Fitting a minibinder to a Herpetosiphon response regulatory domain

The target is a response regulatory domain-containing protein from Herpetosiphon. The site is a largely hydrophobic patch, formed by helices and neighboring loops, with charged residues around its rim.

Target sequence: MATILAIDDSGLMQAFWVRILSRSQHTVVTVSSGDEMRAALTTLHPQLIFLDLSFPGENGFELLQQLRGYSQCLDIPVIAVSGYAGEDTRQACREAGFTDFLAKPFSLAELRSILTRYIENLTQLRALTR

Starting binder, 81 residues: NEEEDEEEVEKLIKKAKKILKKYENSTSMPDVLRVIEDIQAIIREIYKKSNSPKVKKQIKELKKLADKMIDRIFEAEEEED

In silico complex, binder last:
Amino acid sequence: MATILAIDDSGLMQAFWVRILSRSQHTVVTVSSGDEMRAALTTLHPQLIFLDLSFPGENGFELLQQLRGYSQCLDIPVIAVSGYAGEDTRQACREAGFTDFLAKPFSLAELRSILTRYIENLTQLRALTR
Amino acid sequence: NEEEDEEEVEKLIKKAKKILKKYENSTSMPDVLRVIEDIQAIIREIYKKSNSPKVKKQIKELKKLADKMIDRIFEAEEEED
Repeated sequence: MATILAIDDSGLMQAFWVRILSRSQHTVVTVSSGDEMRAALTTLHPQLIFLDLSFPGENGFELLQQLRGYSQCLDIPVIAVSGYAGEDTRQACREAGFTDFLAKPFSLAELRSILTRYIENLTQLRALTR
Repeated sequence: NEEEDEEEVEKLIKKAKKILKKYENSTSMPDVLRVIEDIQAIIREIYKKSNSPKVKKQIKELKKLADKMIDRIFEAEEEED
């Protein structure tokens, strides 16, 4: 079980994140703005962050920089989520410090691959030590 | 004006319901994600024109329909298990 922060201004996408990730037995917190993100991080210690780049009025690269200003987020994987999946966009995300990229529309297999890569091995190790 | 906005809101809600109906039996996550993005864009356009309790209730009904689409992806996956 991991705590996942999903940053997405779309209420329907937030519902999607909650439904899909709760079936993997992860705790999901959704926020819809930079202000909500900052408020949540006063107490939240996420283990994985999905950051949607399609925010009207927000710059996802600036939000990433703000995330990295929180000590609990320095080493946390931040996955860029974007409908613009060209190589230029992917490279810009890599250079900005995003950990990985998830192109919309994505498949369940693509999402599970991200979860396996960044959190499910840690959850499995923790279950063994209980 | 309010009459034009109200007519436009009704057209937008009908458009959203038509999209949701067209894909109501889809089990494809990429298709559902595309529909979710389309419905959300329509909801944003509706809120530009009205924020009345009636419109909020209609939007809540649209979201419930979209939620059922999301759930169908997992119901199909569970049956394959």

On the target, L12, M13, F16, I20, P105, F106 and L108 supply the greasy surface, while D9, S10, R19, R23 and R112 line the polar edges. The binder meets this site with its second helix, home to the interface positions from 29 to 44, and its third, home to those from 63 to 78.

Each candidate makes one or more swaps in the binder and is compared with the baseline, the best design up to that point. All structures and outcomes here come from computation, and none from experiment.

Is K63R+F74L+E78R predicted to improve on the baseline?

Result: No, it is roughly equal. R63 still lies against the target's L12, and L74 reaches the target's R19, I20 and R23 just as the phenylalanine did. R78 replaces a salt bridge to the target's R23 with a nearby like charge, which should be unfavorable, yet the set shows no clear net cost. The starting design remains the baseline.

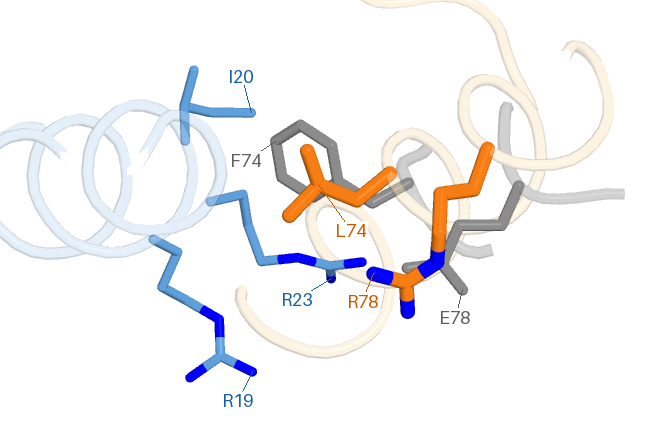
F74L+E78R beside the target's R19, I20 and R23, with old side chains in gray, new ones in orange and target residues in blue. Throughout, dashed lines are the polar contacts of just the one model drawn; only those that persist from model to model count as bonds in the text.

True or false: I36L changes predicted binding very little.

Result: False; predicted binding improves greatly. Position 36, on the second helix, faces the hydrophobic patch. Leucine keeps the target's L12 and F16 but lets go of M13. Elsewhere, the binder's I70 gains the target's A15 and I20, and the binder's Q40 gains the target's L12, while E37 loses its salt bridge to the target's K104. Leucine branches farther from the backbone than isoleucine, a shape that may let both helices settle better. I36L enters the baseline.

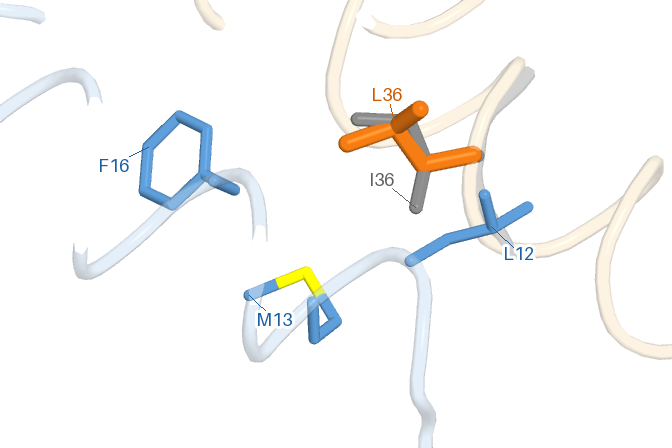
I36L with the target's L12, M13 and F16.

If we introduce K63M+D67L+E77K, does predicted binding go down?

Result: Yes, it drops. Along the third helix, M63 stays on the target's L12, and L67 trades a salt bridge with the target's R19 for nonpolar contact with L12, A15 and R19. K77 loses the bridge to the target's R112 and only grazes L108. Removing acids near these arginines may be the cost, though the swaps cannot be judged separately. The baseline stays.

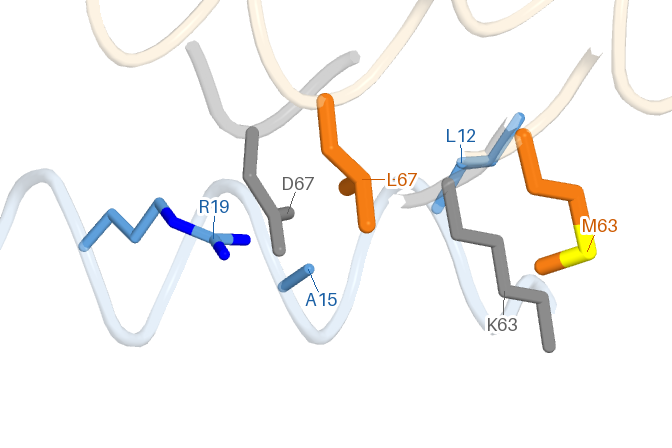
D67L+K63M with the target's L12, A15 and R19.

Evaluate M29Y+Q40N+D67E: is it predicted to be a better, worse or equivalent binder?

Result: A much worse binder, as modelled. Y29 keeps the target's F16, I20 and L108 but loses F106 and S107, perhaps because a rigid ring cannot follow the surface as methionine does. The shorter N40 gives up hydrogen bonds to the target's S10 and to the backbone of G11 and L12. E67, though still acidic, no longer pairs with the target's R19. None of these swaps is kept.

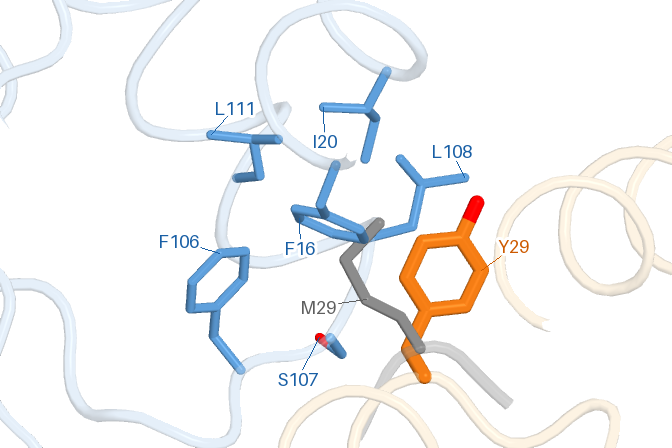
M29Y with the target's F16, I20, F106, S107, L108 and L111.

Is predicted binding preserved in Q40S+I73L+F74A?

Result: Preserved and improved. S40 retains the hydrogen bond to the target's S10 while giving up those to the backbone. L73 rests on the target's I20, which isoleucine only brushed, and the small A74 touches the target's R19 in place of I20 and R23. The binder's L36 also picks up the target's M13, although D67 loses its bridge to the target's R19. Trimming side chains may allow a closer fit, but the credit belongs to the set, and all three join the baseline.

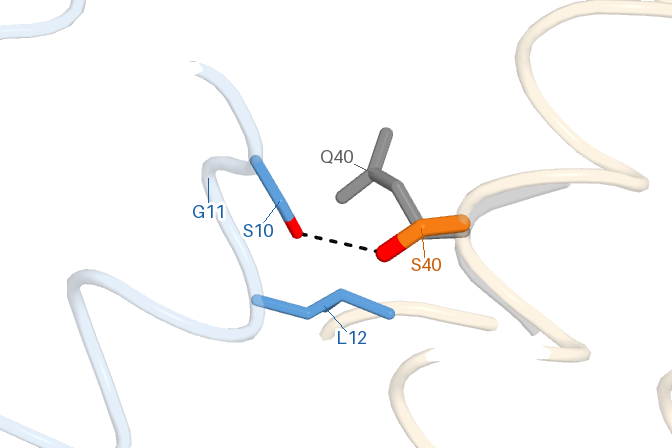
Q40S with the target's S10, G11 and L12.

Does L33V help or hurt predicted binding?

Result: Neither. On the second helix, valine keeps the target's F16, P105 and F106 and exchanges M13 for K104. A smaller branched hydrophobe appears to do much the same job. The baseline keeps L33.

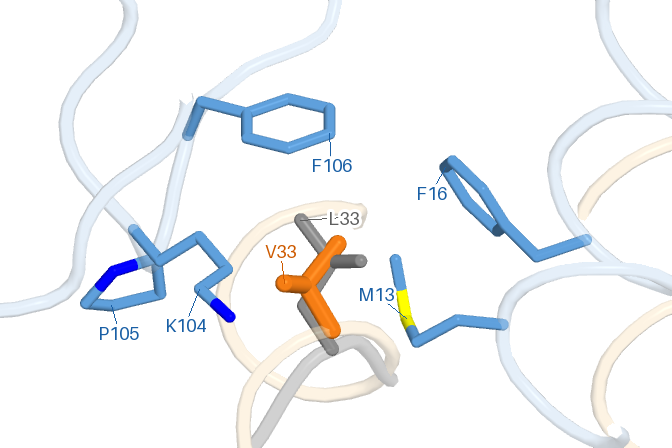
L33V with the target's M13, F16, K104, P105 and F106.

Would I39L+L73I be expected to improve on the baseline?

Result: No, it is a predicted step backward. L39 still meets the target's L12, and I73 still meets the target's I20. The binder's D67 regains its salt bridge to the target's R19, while E78 loses its own and A66 slips off the target's L12. These exchanges do not clearly explain the decline. Both swaps are set aside.

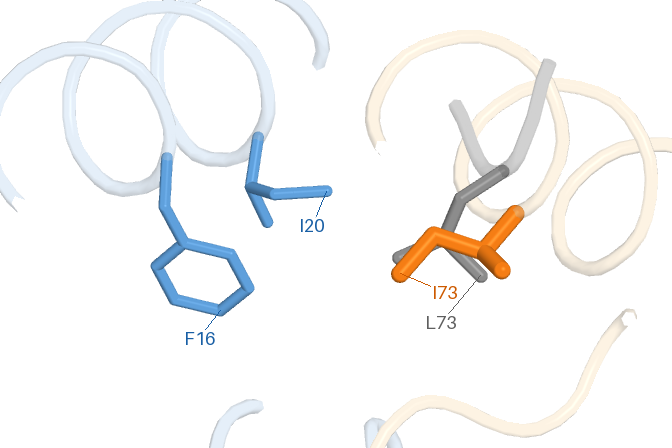
L73I with the target's F16 and I20.

True or false: L33M+R44L+E78Y leaves predicted binding nearly unchanged.

Result: False; predicted binding deteriorates sharply. M33 touches the same target residues that the tolerated valine did. L44 has no lasting contact where arginine was just within reach of the target's D9. Y78 lies against the target's R23 but cannot form glutamate's salt bridge with R19, and the binder's D81 loses its bridge to the target's R23. Weaker charge pairing at the rim is a plausible contributor. The baseline is unchanged.

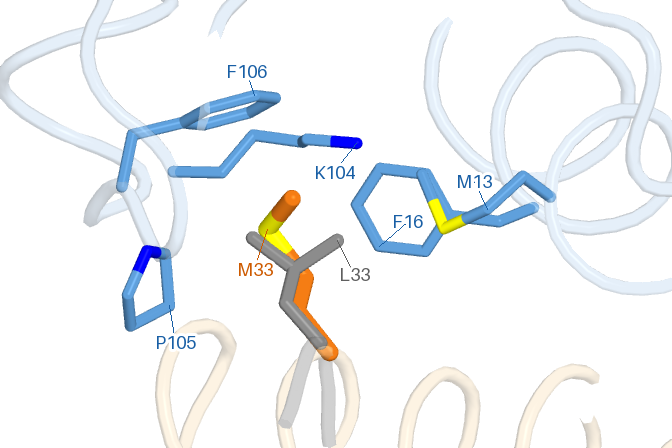
L33M with the target's M13, F16, K104, P105 and F106.

Does predicted binding fall with A66F+D71E+L73A?

Result: Yes, it falls a long way. F66 puts a large ring against the target's L12, where alanine already made contact, and A73 is too short to reach the target's I20. E71 bridges to both R19 and R23 on the target, but the binder's M29 loses the target's I20, F106 and S107. Added bulk in one place and a gap in another may tilt the binder. The candidate is dropped.

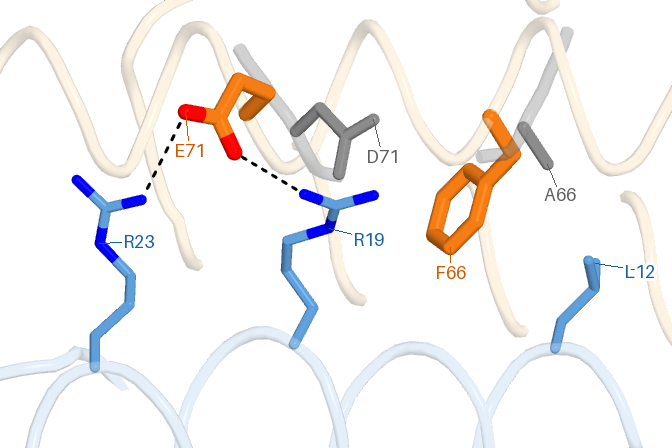
D71E+A66F with the target's L12, R19 and R23.

Is M29I+L33K+E77D modelled as a better, worse or equivalent binder?

Result: Far worse in the prediction. The binder has no reliable placement, so its new contacts cannot be read. In the baseline, M29 and L33 cover the target's F16 and F106, and E77 touches the target's L108. Putting a lysine charge into that hydrophobic area is a likely problem, though it is not tested alone. Nothing carries forward.

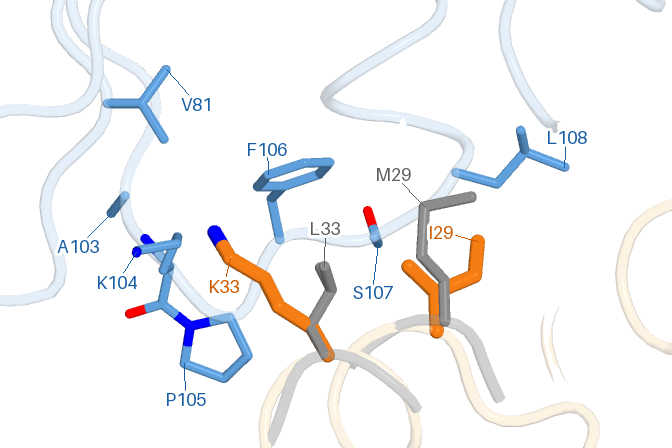
M29I+L33K laid onto the earlier design's pose, with the target's V81, A103, K104, P105, F106, S107 and L108.

Does L36W+E78W preserve predicted binding?

Result: No, it is greatly reduced, and the model cannot settle on how this candidate docks. Tryptophan may be too large for the space L36 fills among the target's L12, M13 and F16. At 78, it removes the acid that paired with the target's R19. Either could matter, and the baseline stands.

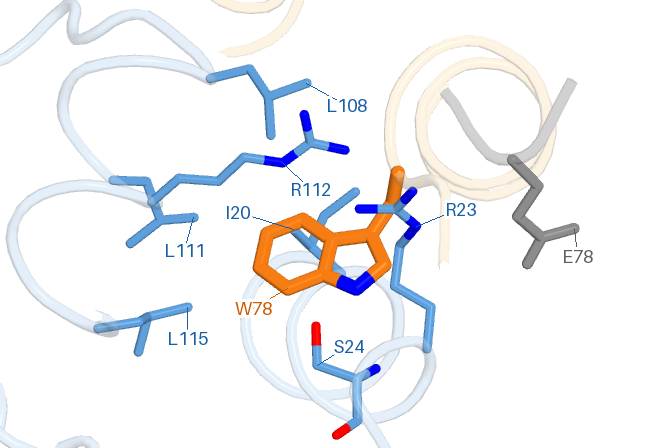
E78W laid onto the earlier design's pose, with the target's I20, R23, S24, L108, L111, R112 and L115.

Is L33Q+I70V+E77Q expected to help or hurt?

Result: It hurts predicted binding. Q33 gains a hydrogen bond to the backbone of the target's F106 but loses M13. The shorter V70 no longer reaches the target's A15, and Q77 keeps the target's L108 without the backbone hydrogen bond to R23. The new polar contact apparently cannot make up for thinner hydrophobic coverage. The swaps are not adopted.

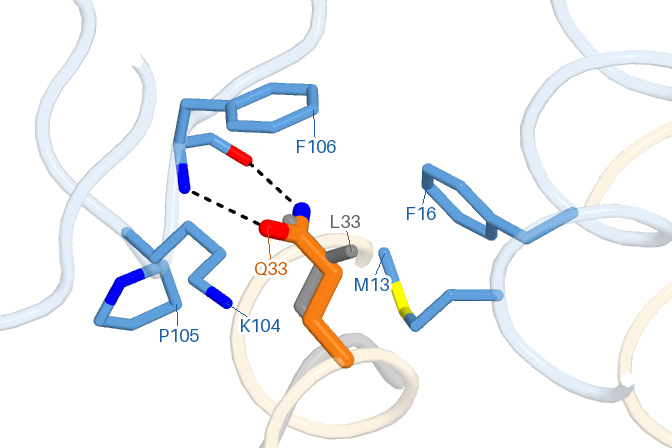
L33Q with the target's M13, F16, K104, P105 and F106.

Is P30R+L73E+D81E a predicted improvement on the baseline?

Result: No, a step backward. R30 keeps proline's contacts and adds a salt bridge to the target's E110 and a hydrogen bond to the backbone of P105. E73, however, makes only faint contact with the target's I20, a poor partner for a charge. At the binder's tail, E81 keeps the bridge to the target's R112 but loses R23. Any benefit from R30 seems to be outweighed, so the baseline holds.

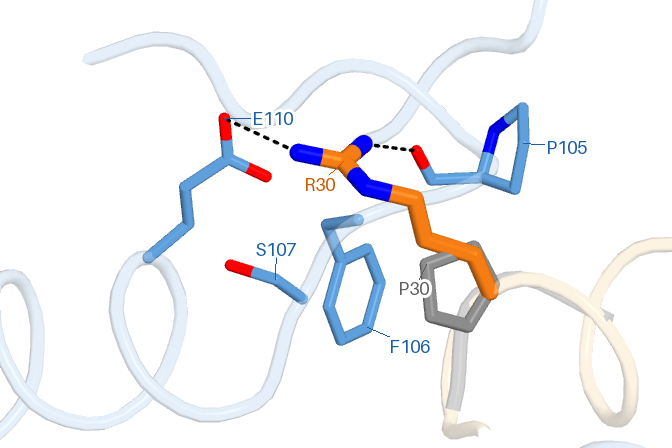
P30R with the target's P105, F106, S107 and E110.

True or false: L36Q makes little difference to predicted binding.

Result: False; predicted binding becomes much weaker. Glutamine retains the target's L12 but loses M13 and F16. It is close to leucine in size, so the likely trouble is its polar amide, which is costly to bury in a greasy patch. L36 stays.

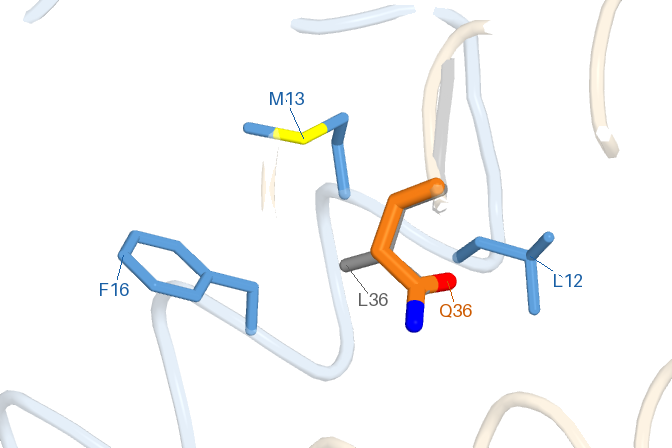
L36Q with the target's L12, M13 and F16.

If we make I39V+E77I, does predicted binding go down?

Result: No, it goes up. V39 maintains contact with the target's L12 using a smaller side chain. I77 stays against the target's L108 and gives up the backbone hydrogen bond to R23, while the binder's M29 loses the target's I20. No new contact accounts for the gain, but isoleucine is plausibly a better neighbor for that leucine than glutamate is. The pair enters the baseline.

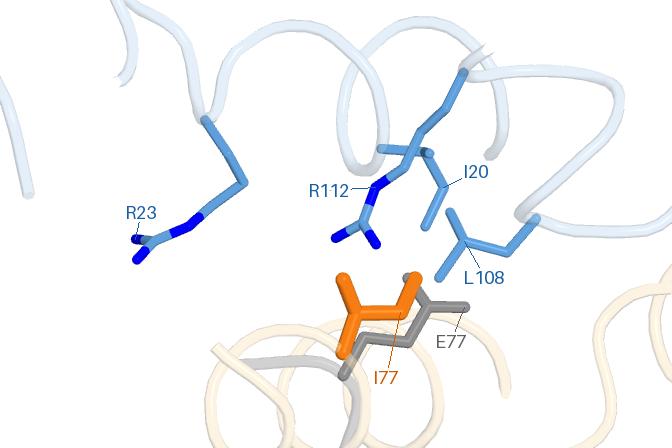
E77I with the target's I20, R23, L108 and R112.

Evaluate M29F: better, worse or equivalent in predicted binding?

Result: Worse. Phenylalanine reaches the target's I20 but loses L111, and the neighboring binder residue P30 comes away from the target's S107. Both side chains are hydrophobic, so methionine's slim, flexible shape probably makes the difference. The baseline keeps M29.

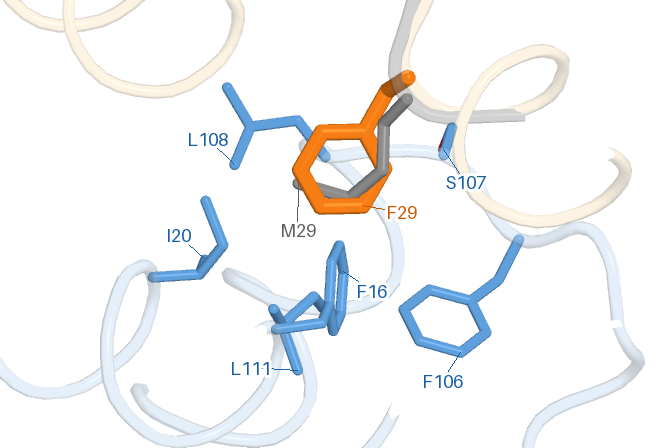
M29F with the target's F16, I20, F106, S107, L108 and L111.

Is predicted binding preserved with M29F+A74V+E78A?

Result: No, it is reduced. F29 again trades the target's L111 for I20. V74 adds contact with the target's R23, but A78 forfeits salt bridges to R19 and R23, and the binder's L73 loses the target's I20. M29F is already unfavorable alone, and the added swaps do not rescue it. The baseline is retained.

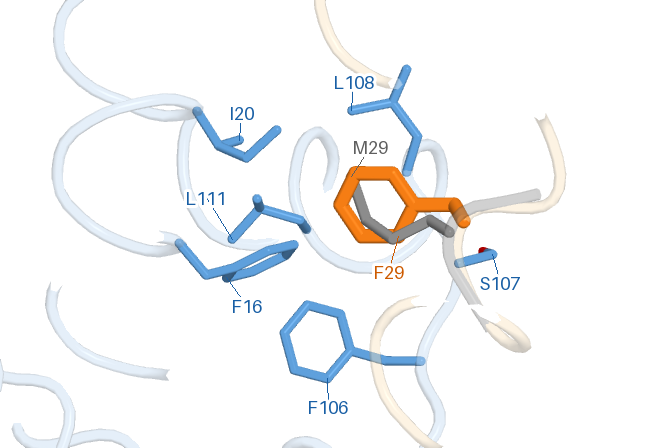
M29F, as part of this candidate, with the target's F16, I20, F106, S107, L108 and L111.

The best design overall carries I36L+I39V+Q40S+I73L+F74A+E77I. It is predicted to bind far better than the start, and its modelled interface is confident.

Final sequence: NEEEDEEEVEKLIKKAKKILKKYENSTSMPDVLRVLEDVSAIIREIYKKSNSPKVKKQIKELKKLADKMIDRLAEAIEEED

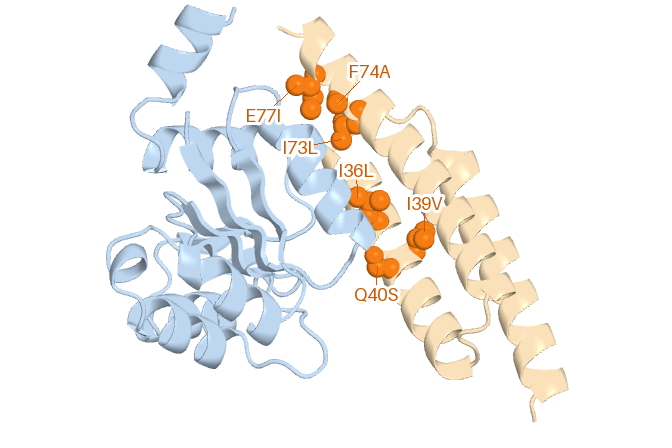
The whole final complex, with the target in pale blue, the binder in pale orange and side chains that differ from the start as orange spheres.

The predictions favor a binder that covers this target's hydrophobic patch with well-fitted aliphatic side chains. The clearest evidence comes from lone swaps on the second helix. Position 36 prefers leucine over isoleucine or glutamine against the target's L12, M13 and F16. Position 29 prefers methionine over phenylalanine near the target's F106, L108 and L111, and position 33 accepts leucine or valine over the target's F16 and P105.

Evidence from grouped swaps is less certain. It favors I70, L73 and I77 facing the target's F16, I20 and L108 respectively, small residues at 39, 66 and 74, and a serine at 40 that hydrogen bonds to the target's S10. At the rim, the best design pairs D71, E78 and D81 with the target's R19, R23 and R112, and R44 with the target's D9, although individual salt bridges can be lost in candidates that hold steady or improve.

The predictions argue against large rings at binder positions 29, 36 and 66, and against polar or charged side chains at 33, 36 and 73. They also give little reason to chase an extra salt bridge or hydrogen bond at the expense of the hydrophobic fit.